# Designing a minibinder against an actinomycete single-stranded DNA-binding protein

A tryptophan on a loop is the most distinctive residue of this site, its broad ring meeting side chains from two helices of the starting binder. The target is a single-stranded DNA-binding protein from Actinomycetes, and the binder is a 90-residue miniprotein. Every structure and binding outcome here is computed, and none comes from an assay.

Target sequence: MTDSITISGFVATTPRHVITEAGLKITSFRLASNQRRFDRQKNQWVDGETNWYTVSTFRQLAENTATSVKKGERVIVTGRVRIRDWTGDEKSGTSIEVEADALGHDLTWGVSIFARRIIERETRPADAQAPEQEEPAAEEQGGDAEQQPLAAAVPF

Starting binder: GEAEREALERKYFIFMGRLSGGALSVRAIHDANRSVSVAARERYVAREARLMRRRLRRFLRKHPKLDPELAEIARQYVPAFIAAMYARAQ

Predicted complex (target, then binder):
Amino acid sequence: MTDSITISGFVATTPRHVITEAGLKITSFRLASNQRRFDRQKNQWVDGETNWYTVSTFRQLAENTATSVKKGERVIVTGRVRIRDWTGDEKSGTSIEVEADALGHDLTWGVSIFARRIIERETRPADAQAPEQEEPAAEEQGGDAEQQPLAAAVPF
Amino acid sequence: GEAEREALERKYFIFMGRLSGGALSVRAIHDANRSVSVAARERYVAREARLMRRRLRRFLRKHPKLDPELAEIARQYVPAFIAAMYARAQ
């Protein structure tokens, strides 16, 4: 059993979309989630901490996220959380990572335009039973150096 | 440089989170105090709205190097935050 979390906040970086050598689609971004708290001594709500999450999405959700979500937008994310401590040469810290099961715009603050993703079949299902679907290895040799692995790739 | 831009964007998203959290706090206060008249709730929201607009203006003046697109996003979000506060005052 894994730890589940639902969080909301601002998309604080441009979502980065990559496809690994194994063909796995990943989109990730940083999420800034404000934690308002009630101060009983002042009997009022006060500014709370900001929790920073690294959100990762995979497969079809990764493609849909990359085309739907931009820096500066608010989203709601539900998924599995992992807390990782890291140690560098002169710094250490804690990374809170969320592997998203689902994600959408936070409609508390605005509207969203939705279009269903219709997956058009390229071939008939009988062709999918052929032993080789030769995917072209057309990984682009671009000037775009492959970004960092997405779970750890968002700098701040 | 890039480090300075990233630091400013962190401040921006912390600030925007505080504004959205403030709007949600008005909602929670309204829900807890439903016996207070609509007029009184609207006066409270009007005060909070003026403070929110002032905070945005101050933030943008303090940080003229902020990415203009993020500044425009904030100008669009603040009316939405205010509208959400008024919707809860009803």
């Amino acid at each position: 059993m894994t730890d589940s979390i639902t969080i909301s906040g601002f998309v604080a970086t441009t979502p980065r979309h990559v496809i690994t050598e194994a063909g796995l689609k990943i989109t990730s971004f940083r999420l800034a989630s404000n934690q308002r708290r009630f101060d009983r001594q002042k009997n009022q709500w006060v500014d709370g901490e900001t929790n920073w999450y690294t959100v990762s999405t995979f497969r079809q959700l990764a493609e849909n996220t990359a085309t739907s979500v931009k820096k500066g937008e608010r989203v709601i994310v539900t998924g599995r959380v992992r807390i990782r401590d890291w140690t560098g040469d002169e710094k250490s810290g804690t990374s809170i990572e969320v592997e998203a099961d689902a994600l959408g715009h936070d409609l508390t603050w605005g509207v969203s335009i939705f279009a269903r993703r219709i997956i058009e079949r390229e071939t008939r299902p009988a062709d999918a039973q052929a032993p080789e679907q030769e995917e072209p290895a057309a990984e682009e040799q671009g000037g775009d150096a492959e970004q960092q692995p997405l779970a750890a790739a968002v700098p701040f | 440089g890039e480090a300075e831009r990233e630091a400013l964007e962190r401040k921006y998203f912390i600030f925007m989170g505080r504004l959205s959290g403030g709007a949600l706090s008005v909602r929670a206060i309204h829900d807890a105090n439903r016996s207070v008249s609509v007029a009184a709730r609207e006066r409270y929201v009007a005060r909070e709205a003026r403070l929110m607009r002032r905070r945005l203006r101050r933030f943008l003046r303090k940080h003229p190097k902020l990415d203009p697109e993020l500044a425009e996003i904030a100008r669009q979000y603040v009316p939405a935050f205010i509208a959400a506060m008024y919707a809860r005052a009803q």

That tryptophan is the target's W109. Binder helix 1 runs past it and across strands bearing the target's F10, T50 and W52, while helix 3 reaches the target's K71, G72, R74 and W109. Each round mutates the template, meaning the best design so far, and is compared with it. Mutations always refer to the binder.

## Round 1: F13->L, L24->I, L70->K

Binder F13 sits against the target's F10, V11, A12, K71 and G72, while binder L24 touches the target's W109 and binder L70 its K71. According to the structural model, these mutations greatly decrease binding, and the template stays.

The variant cannot be placed reliably. Losing a well-surrounded ring could hurt, as could putting lysine beside lysine, but the effects cannot be separated.

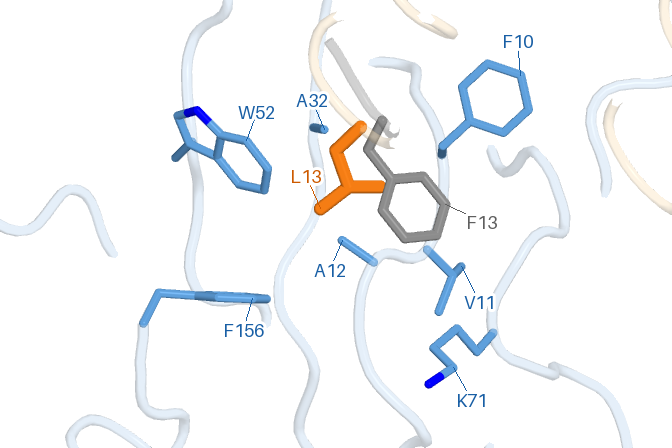
F13->L laid onto the template's pose near target F10, V11, A12 and K71, with the old side chain gray, the new one orange and target residues blue. Each close-up shows one of several predicted models, with close polar atoms joined by dashes; some don't hold up in repeat predictions, and the text doesn't count them.

## Round 2: S20->N, A84->H

Binder S20 hydrogen-bonds to the target's R74, and both it and A84, on helix 3, touch the target's W109. Per the model, binding moves sharply downward, so neither mutation is kept.

N20 retains W109 but loses R74, and H84 touches the target's T108 and W109. Binder A23 loses W109, and binder Y77 its hydrogen bond to the target's R74 backbone. Two larger residues may crowd the tryptophan in this template.

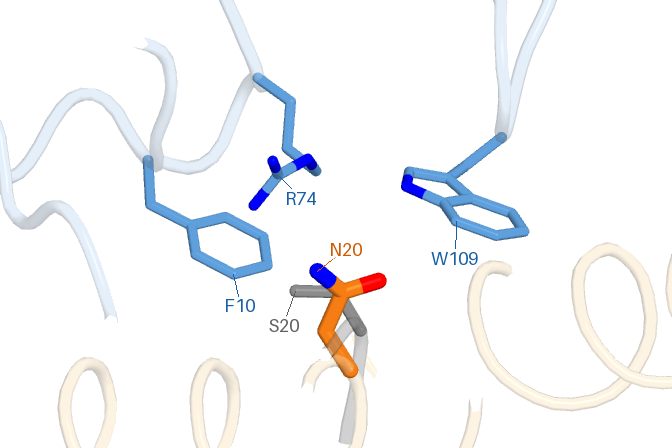
S20->N beside target F10, R74 and W109.

## Round 3: S20->N

Here binder S20, between the target's R74 and W109, is mutated alone. Predicted binding stays about where it was, and the template is unchanged.

N20 again touches W109 without bonding to R74, so that bond looks dispensable. The previous loss therefore seems to involve H84, alone or together with N20.

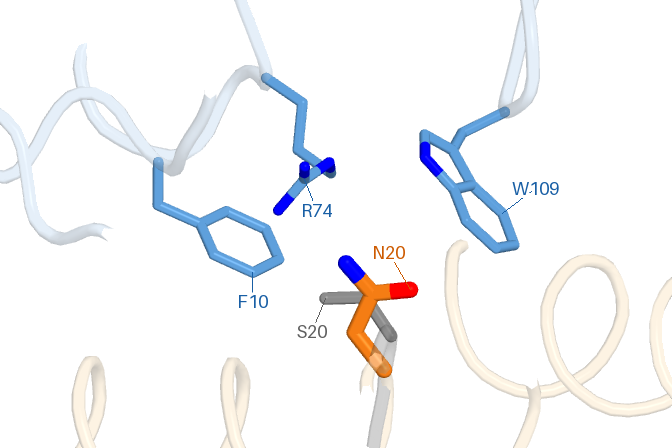
S20->N with target F10, R74 and W109.

## Round 4: E6->V, R10->W

Binder E6 has no persistent target contact. Binder R10 lies against the target's W52, close to the like charge of its R30. The variant is predicted to be strongly affinity-lowering and is dropped.

No dependable pose emerges. Tryptophan removes the charge repulsion but may be too bulky, and valine is a poorer helix former than glutamate; either could contribute.

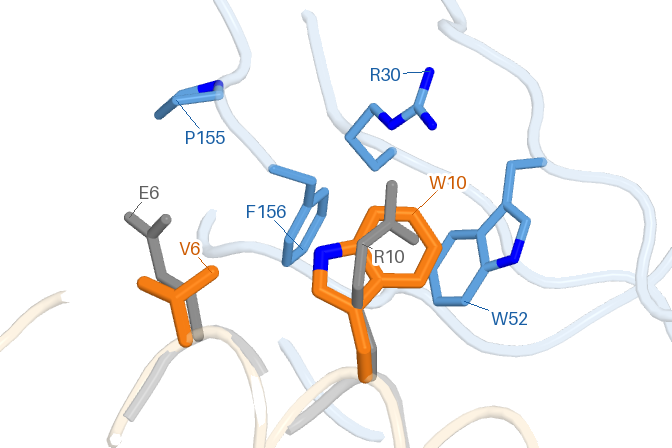
R10->W and E6->V laid onto the template's pose, with target R30 and W52.

## Round 5: I14->S

Binder I14 rests on the target's T50 and W52. In the structural model, serine here decreases binding, so isoleucine stays.

S14 hydrogen-bonds to T50 but no longer touches W52, and binder S25 loses its bond to the target's R36. An exposed hydrogen bond, competing with water, is probably poor payment for lost nonpolar contact.

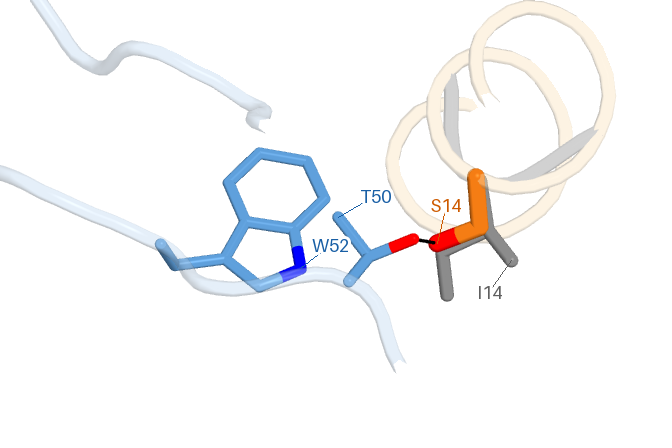
I14->S beside target T50 and W52.

## Round 6: S25->D, S35->E

Binder S25 hydrogen-bonds to the target's R36 and touches its W45, while S35, in a binder loop, has no lasting contact. Modelled binding moves far below the template's, and the pair is discarded.

Aspartate might seem a natural partner for arginine, yet D25 keeps only W45, and E35 finds no partner. The pose shifts, costing binder S20 and A23 their links to the target's R74 and W109. Which added charge is responsible is unclear.

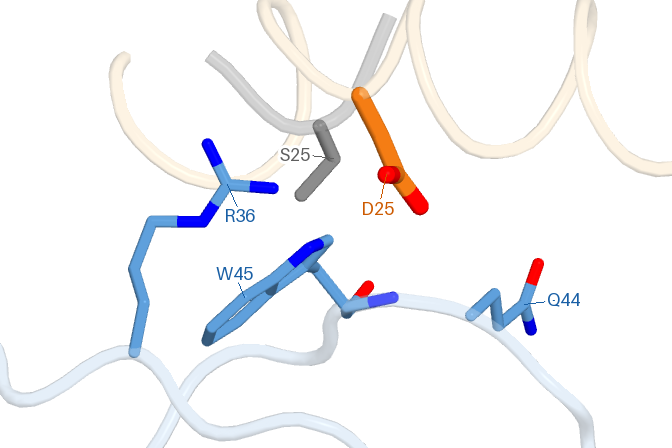
S25->D with target R36, Q44 and W45, the old binder laid onto the new pose.

## Round 7: R10->Y, G21->N

Binder R10 sits on the target's W52 near its R30, and binder G21 only grazes the target's N34 and R36. Binding is predicted to stay put, as does the template.

Y10 keeps W52 without the repulsion, and N21 touches R36 and hydrogen-bonds to the target's Q35 backbone. However, binder I14 loses W52 and binder S20 its bond to the target's R74. Gains and losses may cancel.

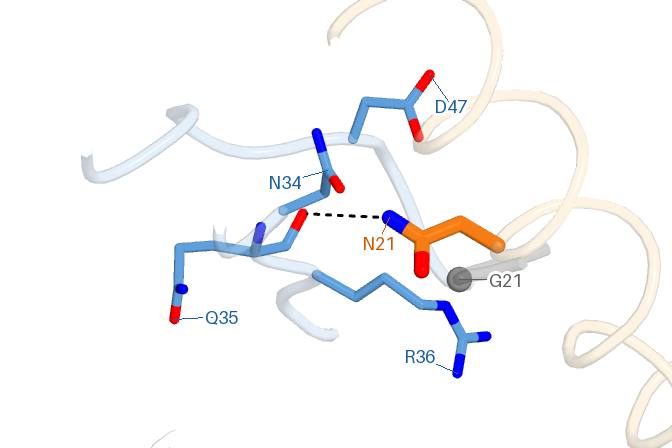
G21->N with target N34, Q35, R36 and D47.

## Round 8: F13->Y, I14->S

These binder neighbours cover adjoining patches, F13 around the target's F10, A12 and G72, and I14 on its T50 and W52. The variant is computed to be strongly affinity-lowering, and the template stands.

The model finds no trustworthy placement. Serine alone cost less, so tyrosine probably adds to the damage, perhaps because its hydroxyl fits poorly there.

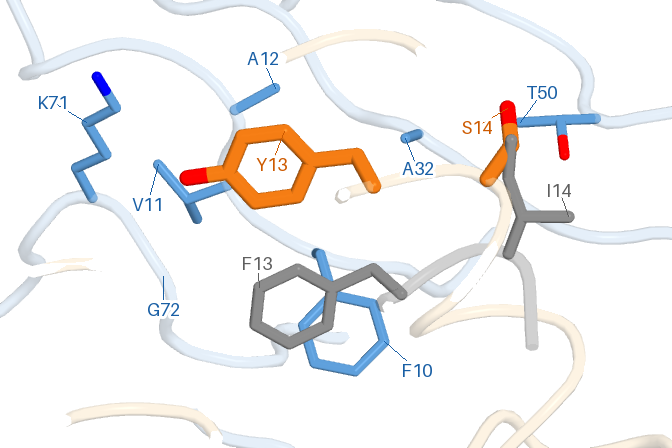
F13->Y and I14->S with target F10, A12, T50, K71 and G72.

## Round 9: A23->M

The methyl group of binder A23 touches the target's W109. According to the model, methionine decreases binding, and it is not retained.

M23 still meets W109, but binder L24 loses that ring, and binder S20 and S25 lose their bonds to the target's R74 and R36. The longer side chain plausibly displaces its neighbours.

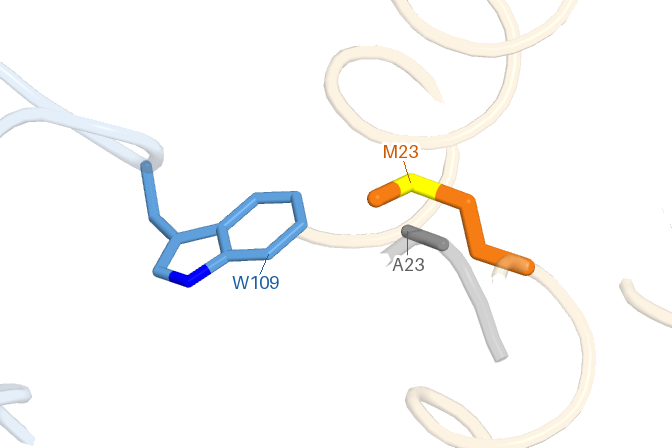
A23->M beside target W109.

## Round 10: E6->S, S20->D, L70->I

Binder E6 is essentially free of the target, S20 contacts the target's R74 and W109, and L70 leans on its K71. Predicted binding moves steeply downward, leaving the starting design as the template.

There is no credible pose to inspect. Asparagine is tolerated at position 20, so aspartate's charge is one suspect, but serine and isoleucine could also weaken their helices.

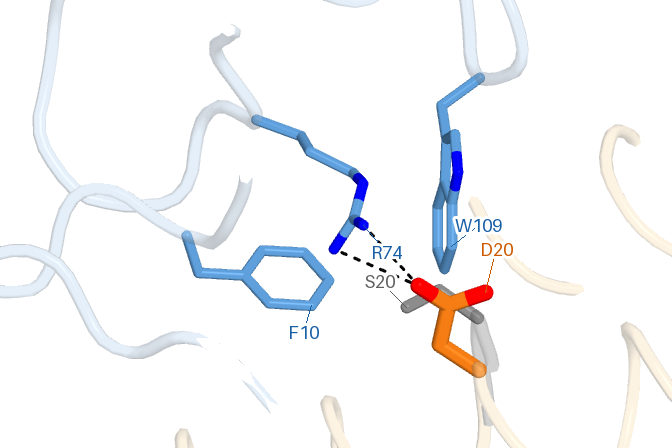
S20->D with target F10, R74 and W109.

## Round 11: I29->W

Binder I29, farther along helix 1, makes no sustained contact with the target. With tryptophan here, predicted binding goes up, and this variant becomes the template.

W29 makes no sustained contact either, so the interface does not explain the gain. An effect on the binder's own fold is conceivable.

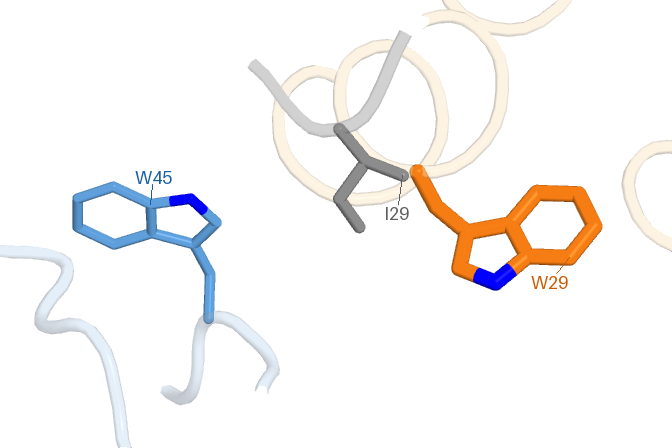
I29->W with target W45.

## Round 12: R18->N

Binder R18 lies against the target's D47, on a loop. The variant is predicted to be affinity-preserving and is not carried forward.

N18 keeps that contact and hydrogen-bonds to the target's N34 and D47. These bonds may merely replace what a positive side chain offers near an aspartate.

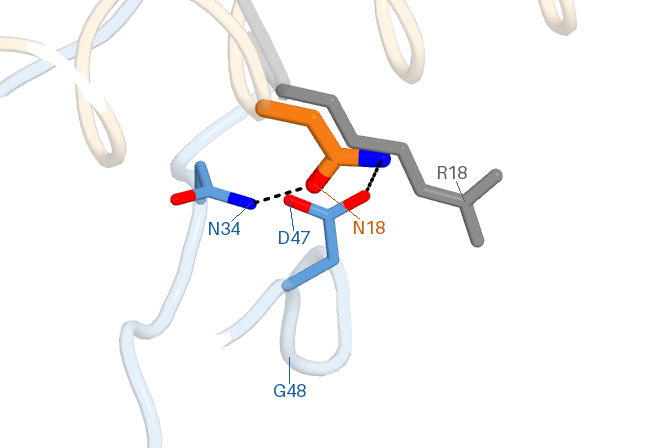
R18->N with target N34, D47 and G48.

## Round 13: G17->L, R27->L

Binder G17 only brushes the target's F10 and N34, and binder R27 has no regular partner. In the structural model, the pair increases binding, and both mutations join W29 in the template.

L17 reaches the target's F10, A32, S33, N34 and T50, while L27 meets its W109; binder S25 loses the target's W45. Leucine apparently fills a space that glycine left empty, and should also steady the helix. Both leucines add nonpolar contact, so neither can take sole credit.

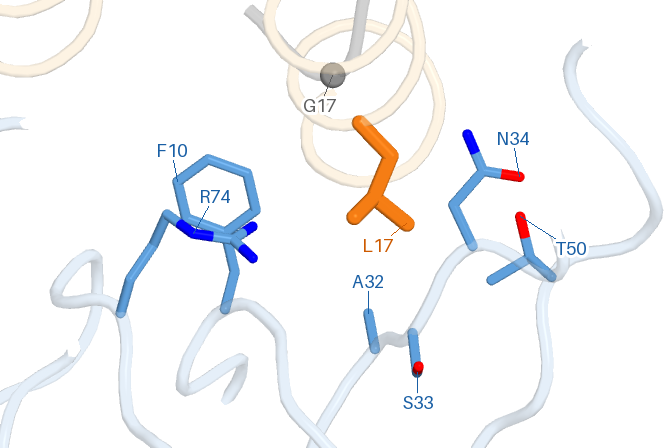
G17->L among target F10, A32, S33, N34 and T50.

## Round 14: L17->F, L24->M

Binder L17 occupies the patch between the target's F10 and T50, and binder L24 now touches its R36 and W109. Per the model, binding moves far downward, so both leucines remain.

F17 has the same partners as leucine, and M24 trades R36 for the target's W45. Binder D67 gains a salt bridge to the target's K71, but binder F13 loses the target's V11, K71 and G72. The larger ring may lever the preceding helical turn away, though methionine could share the blame.

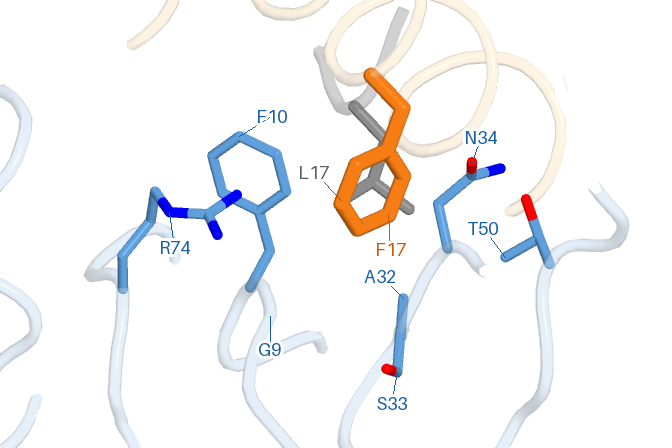
L17->F among target F10, A32, S33, N34 and T50.

## Round 15: S20->N

In this template, binder S20 only skims the target's F10, R74 and W109. Computed binding holds level with asparagine, and the template keeps serine.

N20 contacts these residues more fully and hydrogen-bonds to R74, but binder Y77 loses W109. This looks like an even exchange.

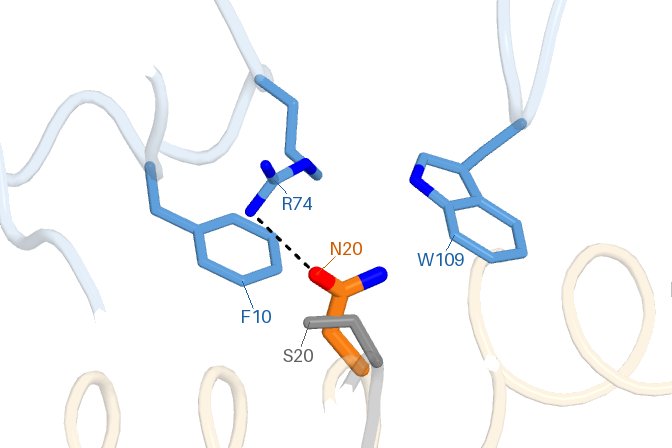
S20->N between target F10, R74 and W109.

## Round 16: F13->W, S20->N, A84->H

Binder F13 contacts the target's F10, V11, A12, W52, K71 and G72. Binder S20 lightly touches the target's F10, R74 and W109, and binder A84 rests on W109. The variant is predicted to be affinity-enhancing and becomes the template.

W13 keeps all but V11 and hydrogen-bonds to the target's A12 backbone, something phenylalanine's ring cannot do. N20 hydrogen-bonds to W109, and H84 touches that ring while bonding to the target's T108 backbone. The salt bridge to K71 passes from binder E9 to E69, binder Y77 gains G72, and binder I14 loses W52.

Since N20 alone was neutral, W13 or H84 is probably needed, but neither is isolated. The N20 and H84 pair fared badly in round 2, so its effect appears to depend on the surrounding residues.

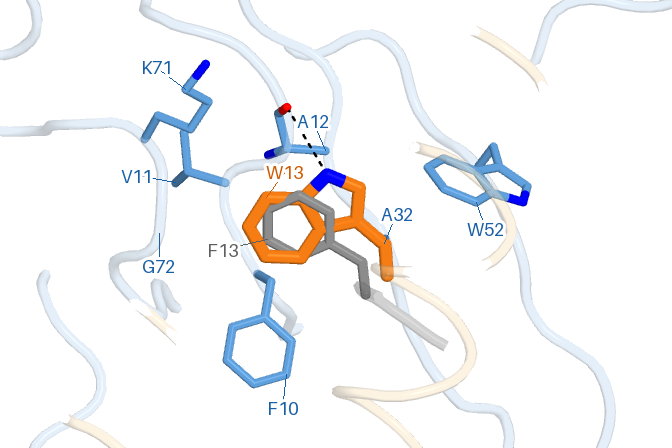
F13->W among target F10, A12, W52, K71 and G72.

## Round 17: R10->A, R18->A, E69->D

Binder R10 remains on the target's W52 near its R30, R18 now just grazes the target's D47, and E69 forms the salt bridge with its K71. According to the model, these mutations greatly decrease binding, and the template is retained.

A10 still touches W52 and A18 still grazes D47, but D69 loses the bridge, presumably being too short. Binder L27 also loses the target's W109, and binder Y77 its G72. The broken bridge is a plausible cause, though the alanines may contribute.

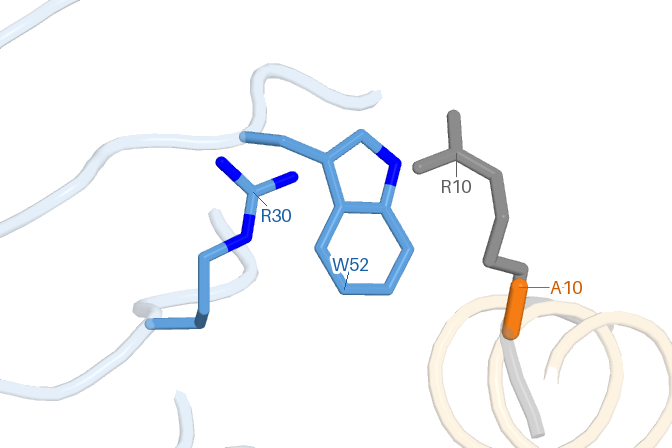
R10->A beside target R30 and W52.

## The resulting design

The best design comes from round 16 and carries F13->W, G17->L, S20->N, R27->L, I29->W and A84->H. It is predicted to bind far better than the start, with a confidently modelled interface.

Final binder: GEAEREALERKYWIFMLRLNGGALSVLAWHDANRSVSVAARERYVAREARLMRRRLRRFLRKHPKLDPELAEIARQYVPAFIAHMYARAQ

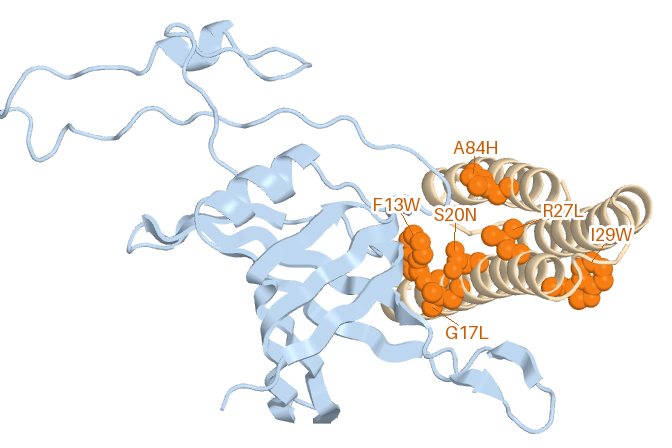
The final complex, with the target pale blue, the binder pale orange and side chains that differ from the start as orange spheres.

## What this target wants

The predictions favor nonpolar cover around the target's F10: tryptophan at binder position 13, where it can also bond to the target's A12 backbone, isoleucine at 14 and leucine at 17, supported by M16 and Y77. Around the target's W109 they favor a small residue at binder position 23, leucines at 24 and 27, and F81. Serine or asparagine suits position 20, while histidine at 84 is favored only in the later combination. Tryptophan at 29 helps without an evident contact.

At the edges, the preferred model pairs binder S25 with the target's R36 and binder E69 with its K71. The predictions argue against serine at 14 and methionine at 23. Less certainly, because other mutations accompanied them, they discourage leucine or tyrosine at 13, phenylalanine at 17, and aspartate at 20, 25 or 69. New hydrogen bonds alone bring no predicted gain here, so close nonpolar fit that leaves neighbouring contacts intact looks the better guide.